Scientist: The target is a PCRF domain-containing protein from an Anaerolineales bacterium.

Target sequence: MDDLKKLLTQLHKESQALMQAALAYAGDEAERAAQADDLEKRYEALRERYELVAADRPELTVLWQAIERDLIFVQFAATEEQAEPADQVASEAAAINQDAFDLAKAVSRGEISQESCQAKVRELDQRIQDLVGQPGQESPDVQAALAEADLDLTYAYEGGRGAMSLRMAHFLQASE

Starting binder sequence: MKIELTEEERAALRILKFSVKPPKTEEERQEYAKARGQIIPPEDAESYPAAFKRALEVARRLLKRYKKSS

Predicted structure:
Amino acid sequence: MDDLKKLLTQLHKESQALMQAALAYAGDEAERAAQADDLEKRYEALRERYELVAADRPELTVLWQAIERDLIFVQFAATEEQAEPADQVASEAAAINQDAFDLAKAVSRGEISQESCQAKVRELDQRIQDLVGQPGQESPDVQAALAEADLDLTYAYEGGRGAMSLRMAHFLQASE
Amino acid sequence: MKIELTEEERAALRILKFSVKPPKTEEERQEYAKARGQIIPPEDAESYPAAFKRALEVARRLLKRYKKSS
């Protein structure tokens, strides 16, 4: 049996899970970094064995590079999050906009309780308020995204009985 | 925490991100293309393997620089 391939496959499953958690901002960043450090040590312990066979085993090279990519990215996920302040505001506004749309869709489909919906609206309203006064918040693209989000949050808060954004109108029409 | 990244380093991290979560929208595809153009010469920018290899090299150097800066 090919023990090295099994070991690298397991490391990649673990590194991929950490990469996915970092991309989703899931869990504690310090815990993710500690797990990445542990994986890096286990990865480095296999380096000599890997280098002995890599020229003849291209499938192992693919695994090796994928693990390396995952571990490097996890180390810098927080660093990417410290983009320029205006870029951070634009990114957050886009995230708020998508979350508001998802919430409005869930309300229109009866997939969320009133209590859970109202809690999510309050959370999203707070995220919008946290952007006020920040660099780039007044840009046309950011303002358009937040205005659209506000329409969807109002629709959601009113239980799907109020005015709706153009995209919600299109979504409901397509769902017929 | 405030970490100053060069434009090349930012592009490298974006290329690594898109190698795991491929771009789905035109905006994301333009962001990915911009990052590739910042990391390798324009005539080579259509080569995804070349862009990935260069991004990984830049990220390795970034990691070494980061761990030694304290």

Colleague: Every structure and binding effect we discuss is computed rather than measured.

Scientist: What is the expected binding outcome of the binder mutations L5→M/R14→S/L16→M/K67→V?

Colleague: Binding is predicted to diminish. The mutations span the binder's opening loop and its first and third helices. Neither the starting design nor the mutant docks convincingly in the model, so there are no reliable contacts to explain the drop. The starting design remains the parent.

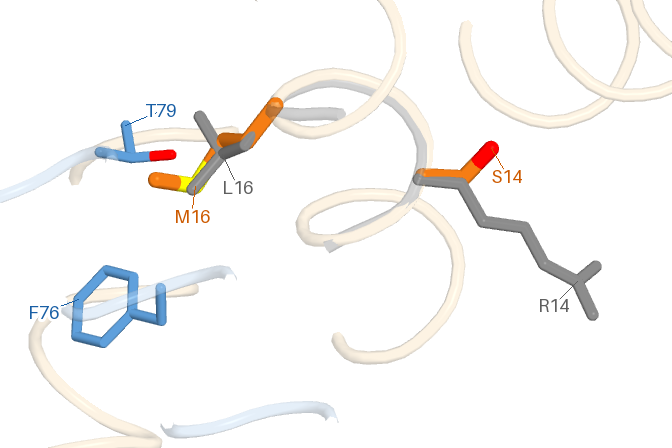
L16→M and R14→S near the target's F76 and T79, with old side chains in gray, new ones in orange and target residues in blue. Only one of the repeated predictions is pictured each time, with dashes for its possible hydrogen bonds; the text counts only contacts that most of the models share.

Scientist: Should R14→H alone be considered a gain-of-binding mutant?

Colleague: No, it is predicted to lose binding. Histidine gives this first-helix position a shorter, mostly uncharged side chain, but with the binder's placement still uncertain, the loss can't be tied to a contact.

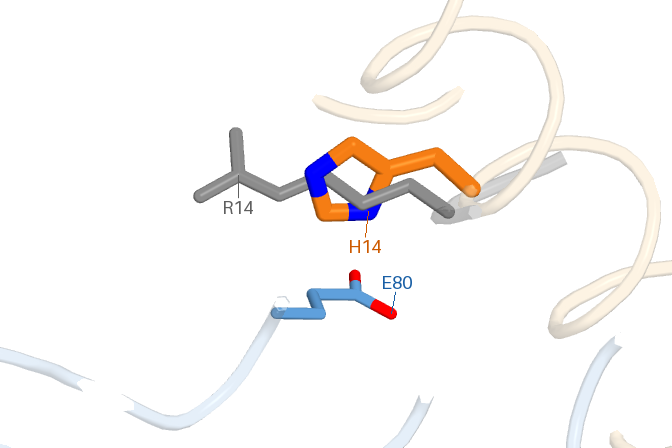
R14→H beside the target's E80.

Scientist: Is A50→V, in the third helix, an upgrade over the parent?

Colleague: Yes, it's a predicted upgrade, and it becomes the new parent. The binder now has a credible docked position, although V50 makes no lasting contact with the target. The larger hydrophobic side chain may help indirectly, by firming up the binder's own packing.

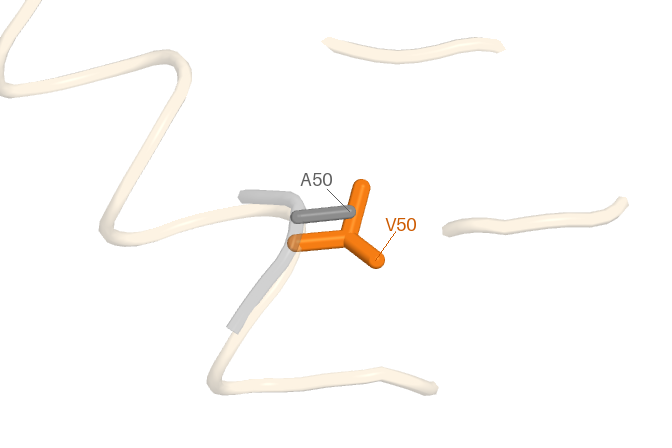
A50→V, with no target residue near enough to be shown.

Scientist: What should we expect from L5→F in the opening loop?

Colleague: It is predicted to bind more weakly. The parent's L5 rests against the target's T79, while the mutant has no dependable binding mode. A rigid aromatic ring may fit that spot less well than leucine.

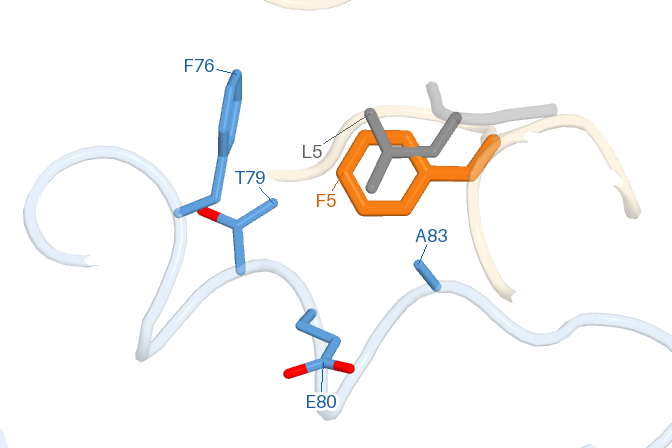
L5→F with the target's F76, T79, E80 and A83.

Scientist: Does R14→N count as a gain for binding?

Colleague: No, the prediction is a large loss. In this parent, R14 forms a salt bridge with the target's E80. Asparagine is short and neutral, and the model can no longer place the binder reliably. Serine and histidine also appeared here in poorer mutants, which is consistent with a preference for a long, positive side chain.

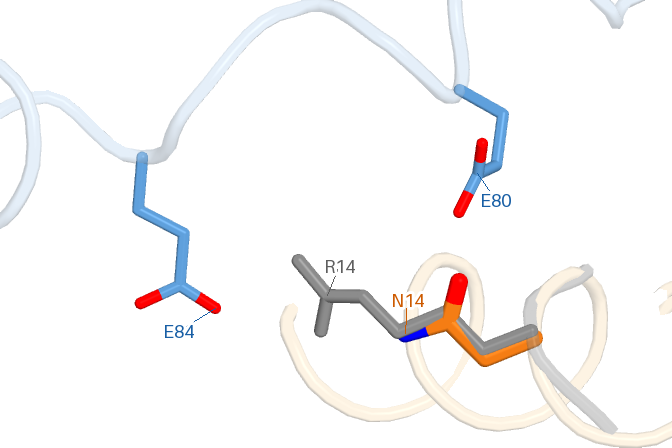
R14→N near the target's E80 and E84.

Scientist: Is E27→R, in the second helix, a step up from the parent?

Colleague: Yes, a large one in the predictions, and it is carried forward alongside V50. E27 has no stable partner on the target, whereas R27 lies against the target's E92 and forms a salt bridge with it. Reversing the charge plausibly turns an unfavorable approach to an acidic surface into an attractive one. Elsewhere, the binder's M1 gains packing on the target's F76 and T79, and the binder's S19 loses a hydrogen bond to the target's R69.

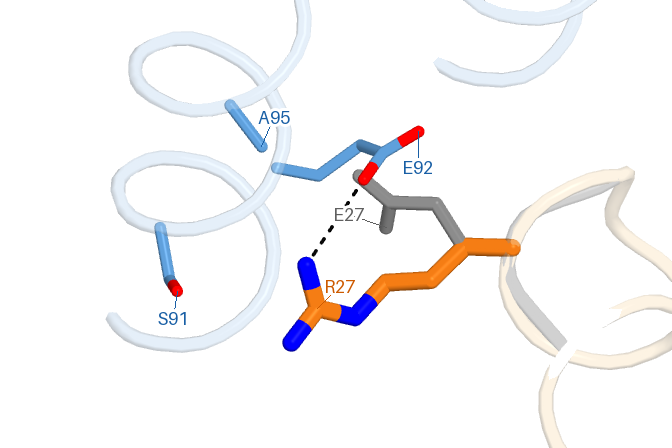
E27→R with the target's S91, E92 and A95.

Scientist: What is the likely outcome of L5→V/K17→L/V20→A/T25→I?

Colleague: Predicted binding is much weaker, with no trustworthy docking. In the parent, L5 touches the target's T79, V20 sits against its M19, L23 and R69, and T25 meets its D130. The binder's K17 uses both parts of lysine: the hydrocarbon stem lies on the target's L23 and F73, and the charged tip pairs with E80. Leucine cannot make that salt bridge, but with the mutations arriving together, none can be singled out.

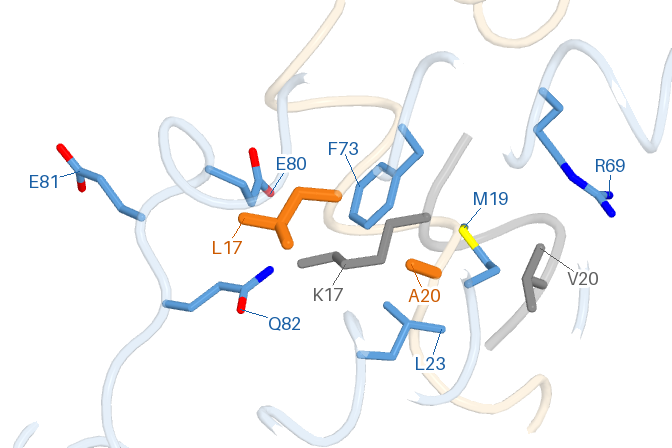
K17→L and V20→A near the target's M19, L23, R69, F73 and E80.

Scientist: Should L56→F, in the third helix, be considered a gain-of-binding mutant?

Colleague: No, predicted binding falls sharply. Phenylalanine packs against the same target residues as leucine: Q65, E68 and R69. The differences lie elsewhere, as the binder's V20 loses touch with the target's L23 and the binder's E26 comes close to the like-charged target residue E123. The extra bulk may nudge the whole binder into a poorer fit.

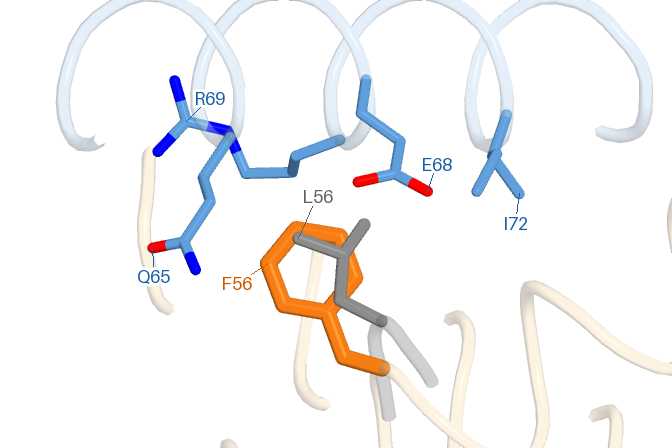
L56→F among the target's Q65, E68, R69 and I72.

Scientist: Is K67→H an upgrade?

Colleague: No, it's a predicted downgrade. K67, near the end of the third helix, forms a salt bridge with the target's E40, which histidine only grazes. The binder's L13 picks up contact with the target's F73, but that apparently doesn't make up for the lost reach and charge.

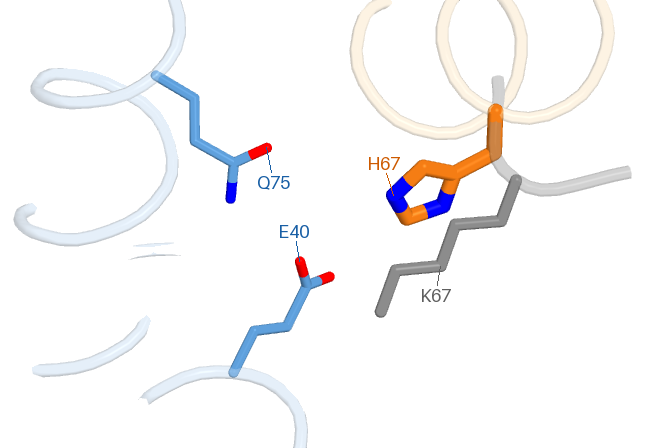
K67→H with the target's E40 and Q75.

Scientist: What is the expected effect of S19→F in the binder's first helix?

Colleague: Binding is expected to diminish greatly. The parent's serine only brushes the target's R69, yet with phenylalanine the docking becomes uncertain. A light contact need not mean spare room, and the ring may crowd that arginine.

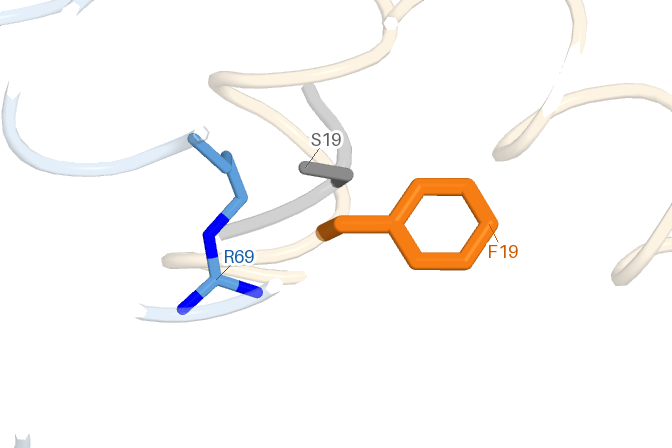
S19→F beside the target's R69.

Scientist: Does T25→H, in the loop after the first helix, gain binding?

Colleague: No, it is computed to lose binding. T25 rests on the target's D130, while H25 finds no consistent partner. The binder's M1 also lets go of the target's F76 and T79, although its S19 regains the hydrogen bond to R69. The binder seems to settle differently, and the contacts don't reveal which shift matters.

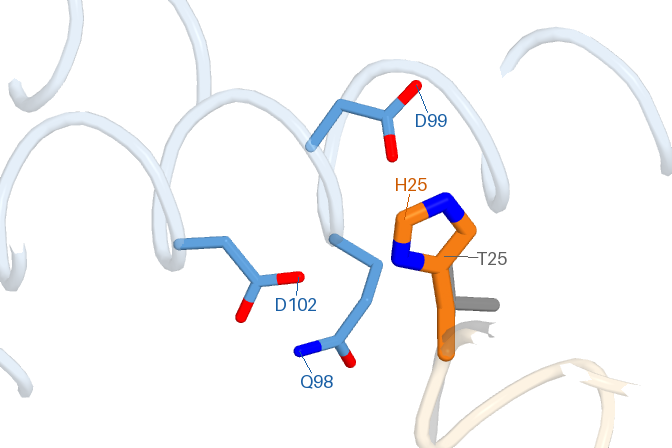
T25→H near the target's Q98, D99 and D102.

Scientist: Is L16→F/T25→S/R60→F/L62→M an improvement on the parent?

Colleague: No, it's a steep predicted downgrade, and the model loses confidence in the complex. In the parent, L16, T25 and L62 lie against the target's R69, D130 and F76, respectively. R60 both packs against the target's E68 and forms a salt bridge with it. Removing that charge is a plausible cost, though its share can't be separated from the rest.

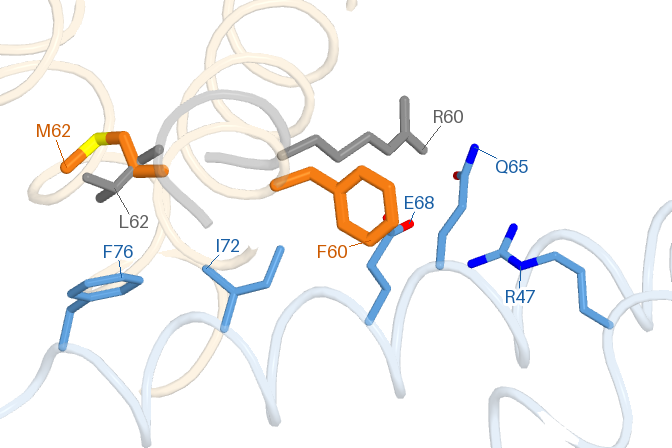
R60→F and L62→M with the target's Q65, E68, I72 and F76.

Scientist: What outcome is expected for S19→L/L56→M/R60→Y/L63→I?

Colleague: A large drop in predicted binding, again without a reliable placement. The binder's S19 grows beside the target's R69, and R60 loses the charge that pairs with E68. The leucines at 56 and 63 also change shape, the former against the target's Q65, E68 and R69 and the latter against F76. Any of these could contribute.

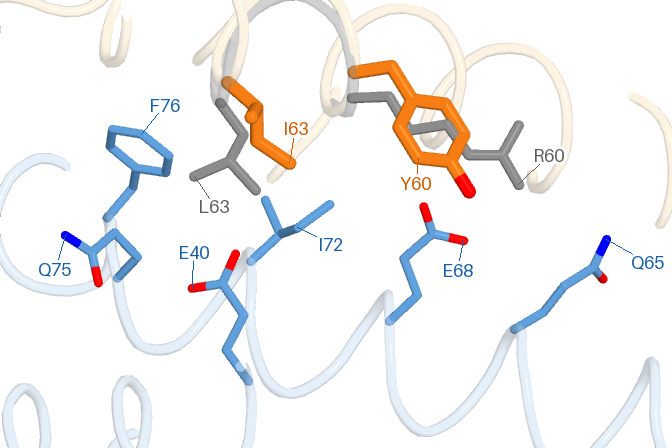
L63→I and R60→Y near the target's E68, I72, Q75 and F76.

Scientist: Should L13→K, in the first helix, be considered a gain of binding?

Colleague: No, it is predicted to lose a great deal. L13 packs against the target's aromatic F76, and the lysine mutant has no convincing docked position. Putting a charge into a hydrophobic contact is likely costly, because the charge must give up some of its surrounding water.

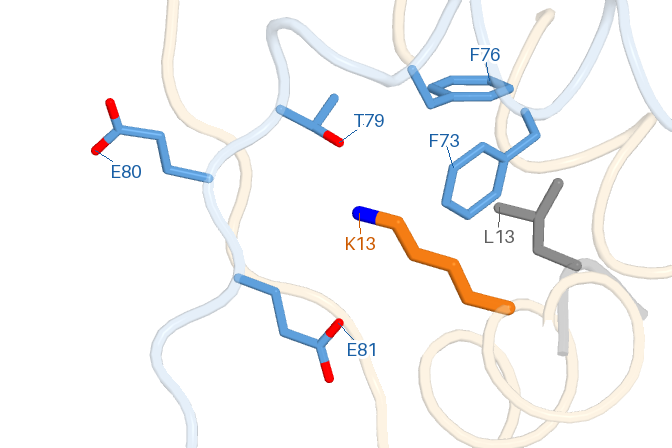
L13→K with the target's F73, F76, T79 and E80.

Scientist: Is I3→L/V20→A/Y66→K/K67→R an upgrade over the parent?

Colleague: Yes, it's a predicted upgrade, and all four mutations pass into the new parent. R67 keeps lysine's salt bridge to the target's E40 and adds one to D37, a pairing that suits arginine's broad charged tip. Y66 packed on the target's Q75 and F76, while K66 stays on F76 and hydrogen-bonds to the backbone of Q75. L3, like the isoleucine before it, only skims F76.

The binder's A20 keeps contact with the target's M19 and R69 but gives up L23, which the binder's K21 now touches. The binder's S19 forms backbone and side-chain hydrogen bonds to R69, while its M1 leaves F76 and T79. The added polar contacts may explain the gain, but no single mutation can take the credit. V20→A also appeared in an earlier, much poorer mutant, so it is at least tolerated with these partners.

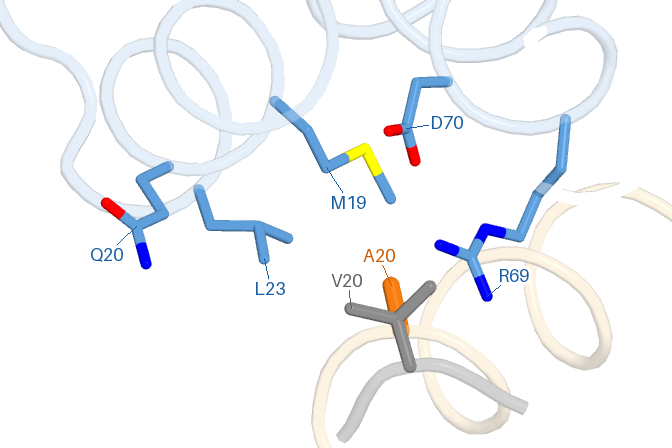
V20→A among the target's M19, Q20, L23, R69 and D70.

Scientist: What is the expected binding outcome of L13→F?

Colleague: Computed binding is much diminished, so the parent stays. Leucine touches the target's F76, and phenylalanine reaches F73 and A77 as well. However, the binder's L63 loses its packing on the target's Q75, and R67 loses its salt bridge to D37. The ring may gain local contact at the price of shifting the third helix.

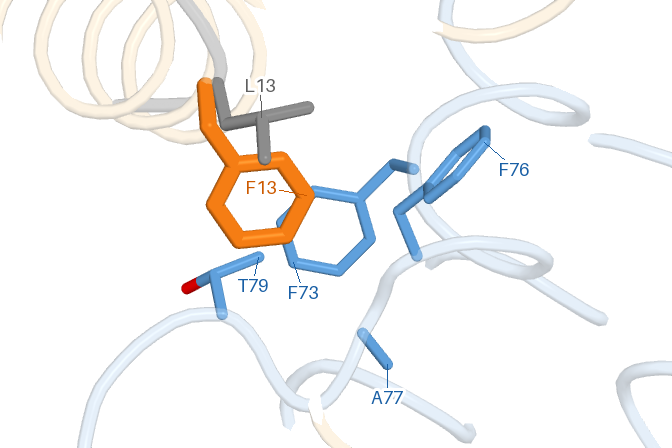
L13→F with the target's F73, F76, A77 and T79.

Scientist: Which design comes out best overall?

Colleague: The one carrying I3→L/V20→A/E27→R/A50→V/Y66→K/K67→R. It is predicted to bind far better than the starting design, and its interface is modelled with confidence.

Final binder sequence: MKLELTEEERAALRILKFSAKPPKTERERQEYAKARGQIIPPEDAESYPVAFKRALEVARRLLKRKRKSS

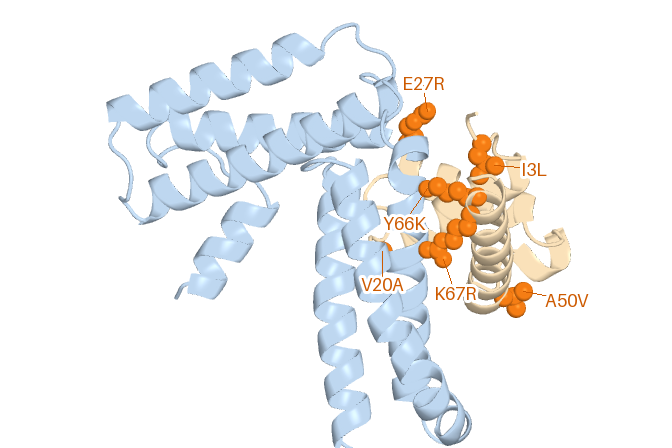
The whole final complex, with the target in pale blue, the binder in pale orange and the side chains that differ from the start as orange spheres.

Scientist: So what does this target want from a binder?

Colleague: The predictions favor close packing from the binder's first and third helices, bordered by positive charges. The target's F76 gathers the binder's L13, L62, L63 and K66, and its I72 meets A59. The binder's L16, A20, F52 and L56 surround the target's R69, where a small polar S19 supplies hydrogen bonds. The lysines at binder positions 17 and 21 lie on the target's L23, with K17 also on F73.

Long, positive side chains suit the target's acidic patches: binder R60 for E68, and R67 for D37 and E40. Arginine is also favored at binder positions 14 and 27, although their salt bridges to E80 and E92 are seen in earlier parents and are not among the final design's main contacts. Valine at 50 appears to help without a direct contact.

The predictions disfavor phenylalanine at binder positions 5, 13, 19 and 56, lysine at 13, histidine at 25, and shorter, uncharged replacements at 14 and 67. They favor side chains that fit the available space and complement the target's charge over ones that simply add bulk.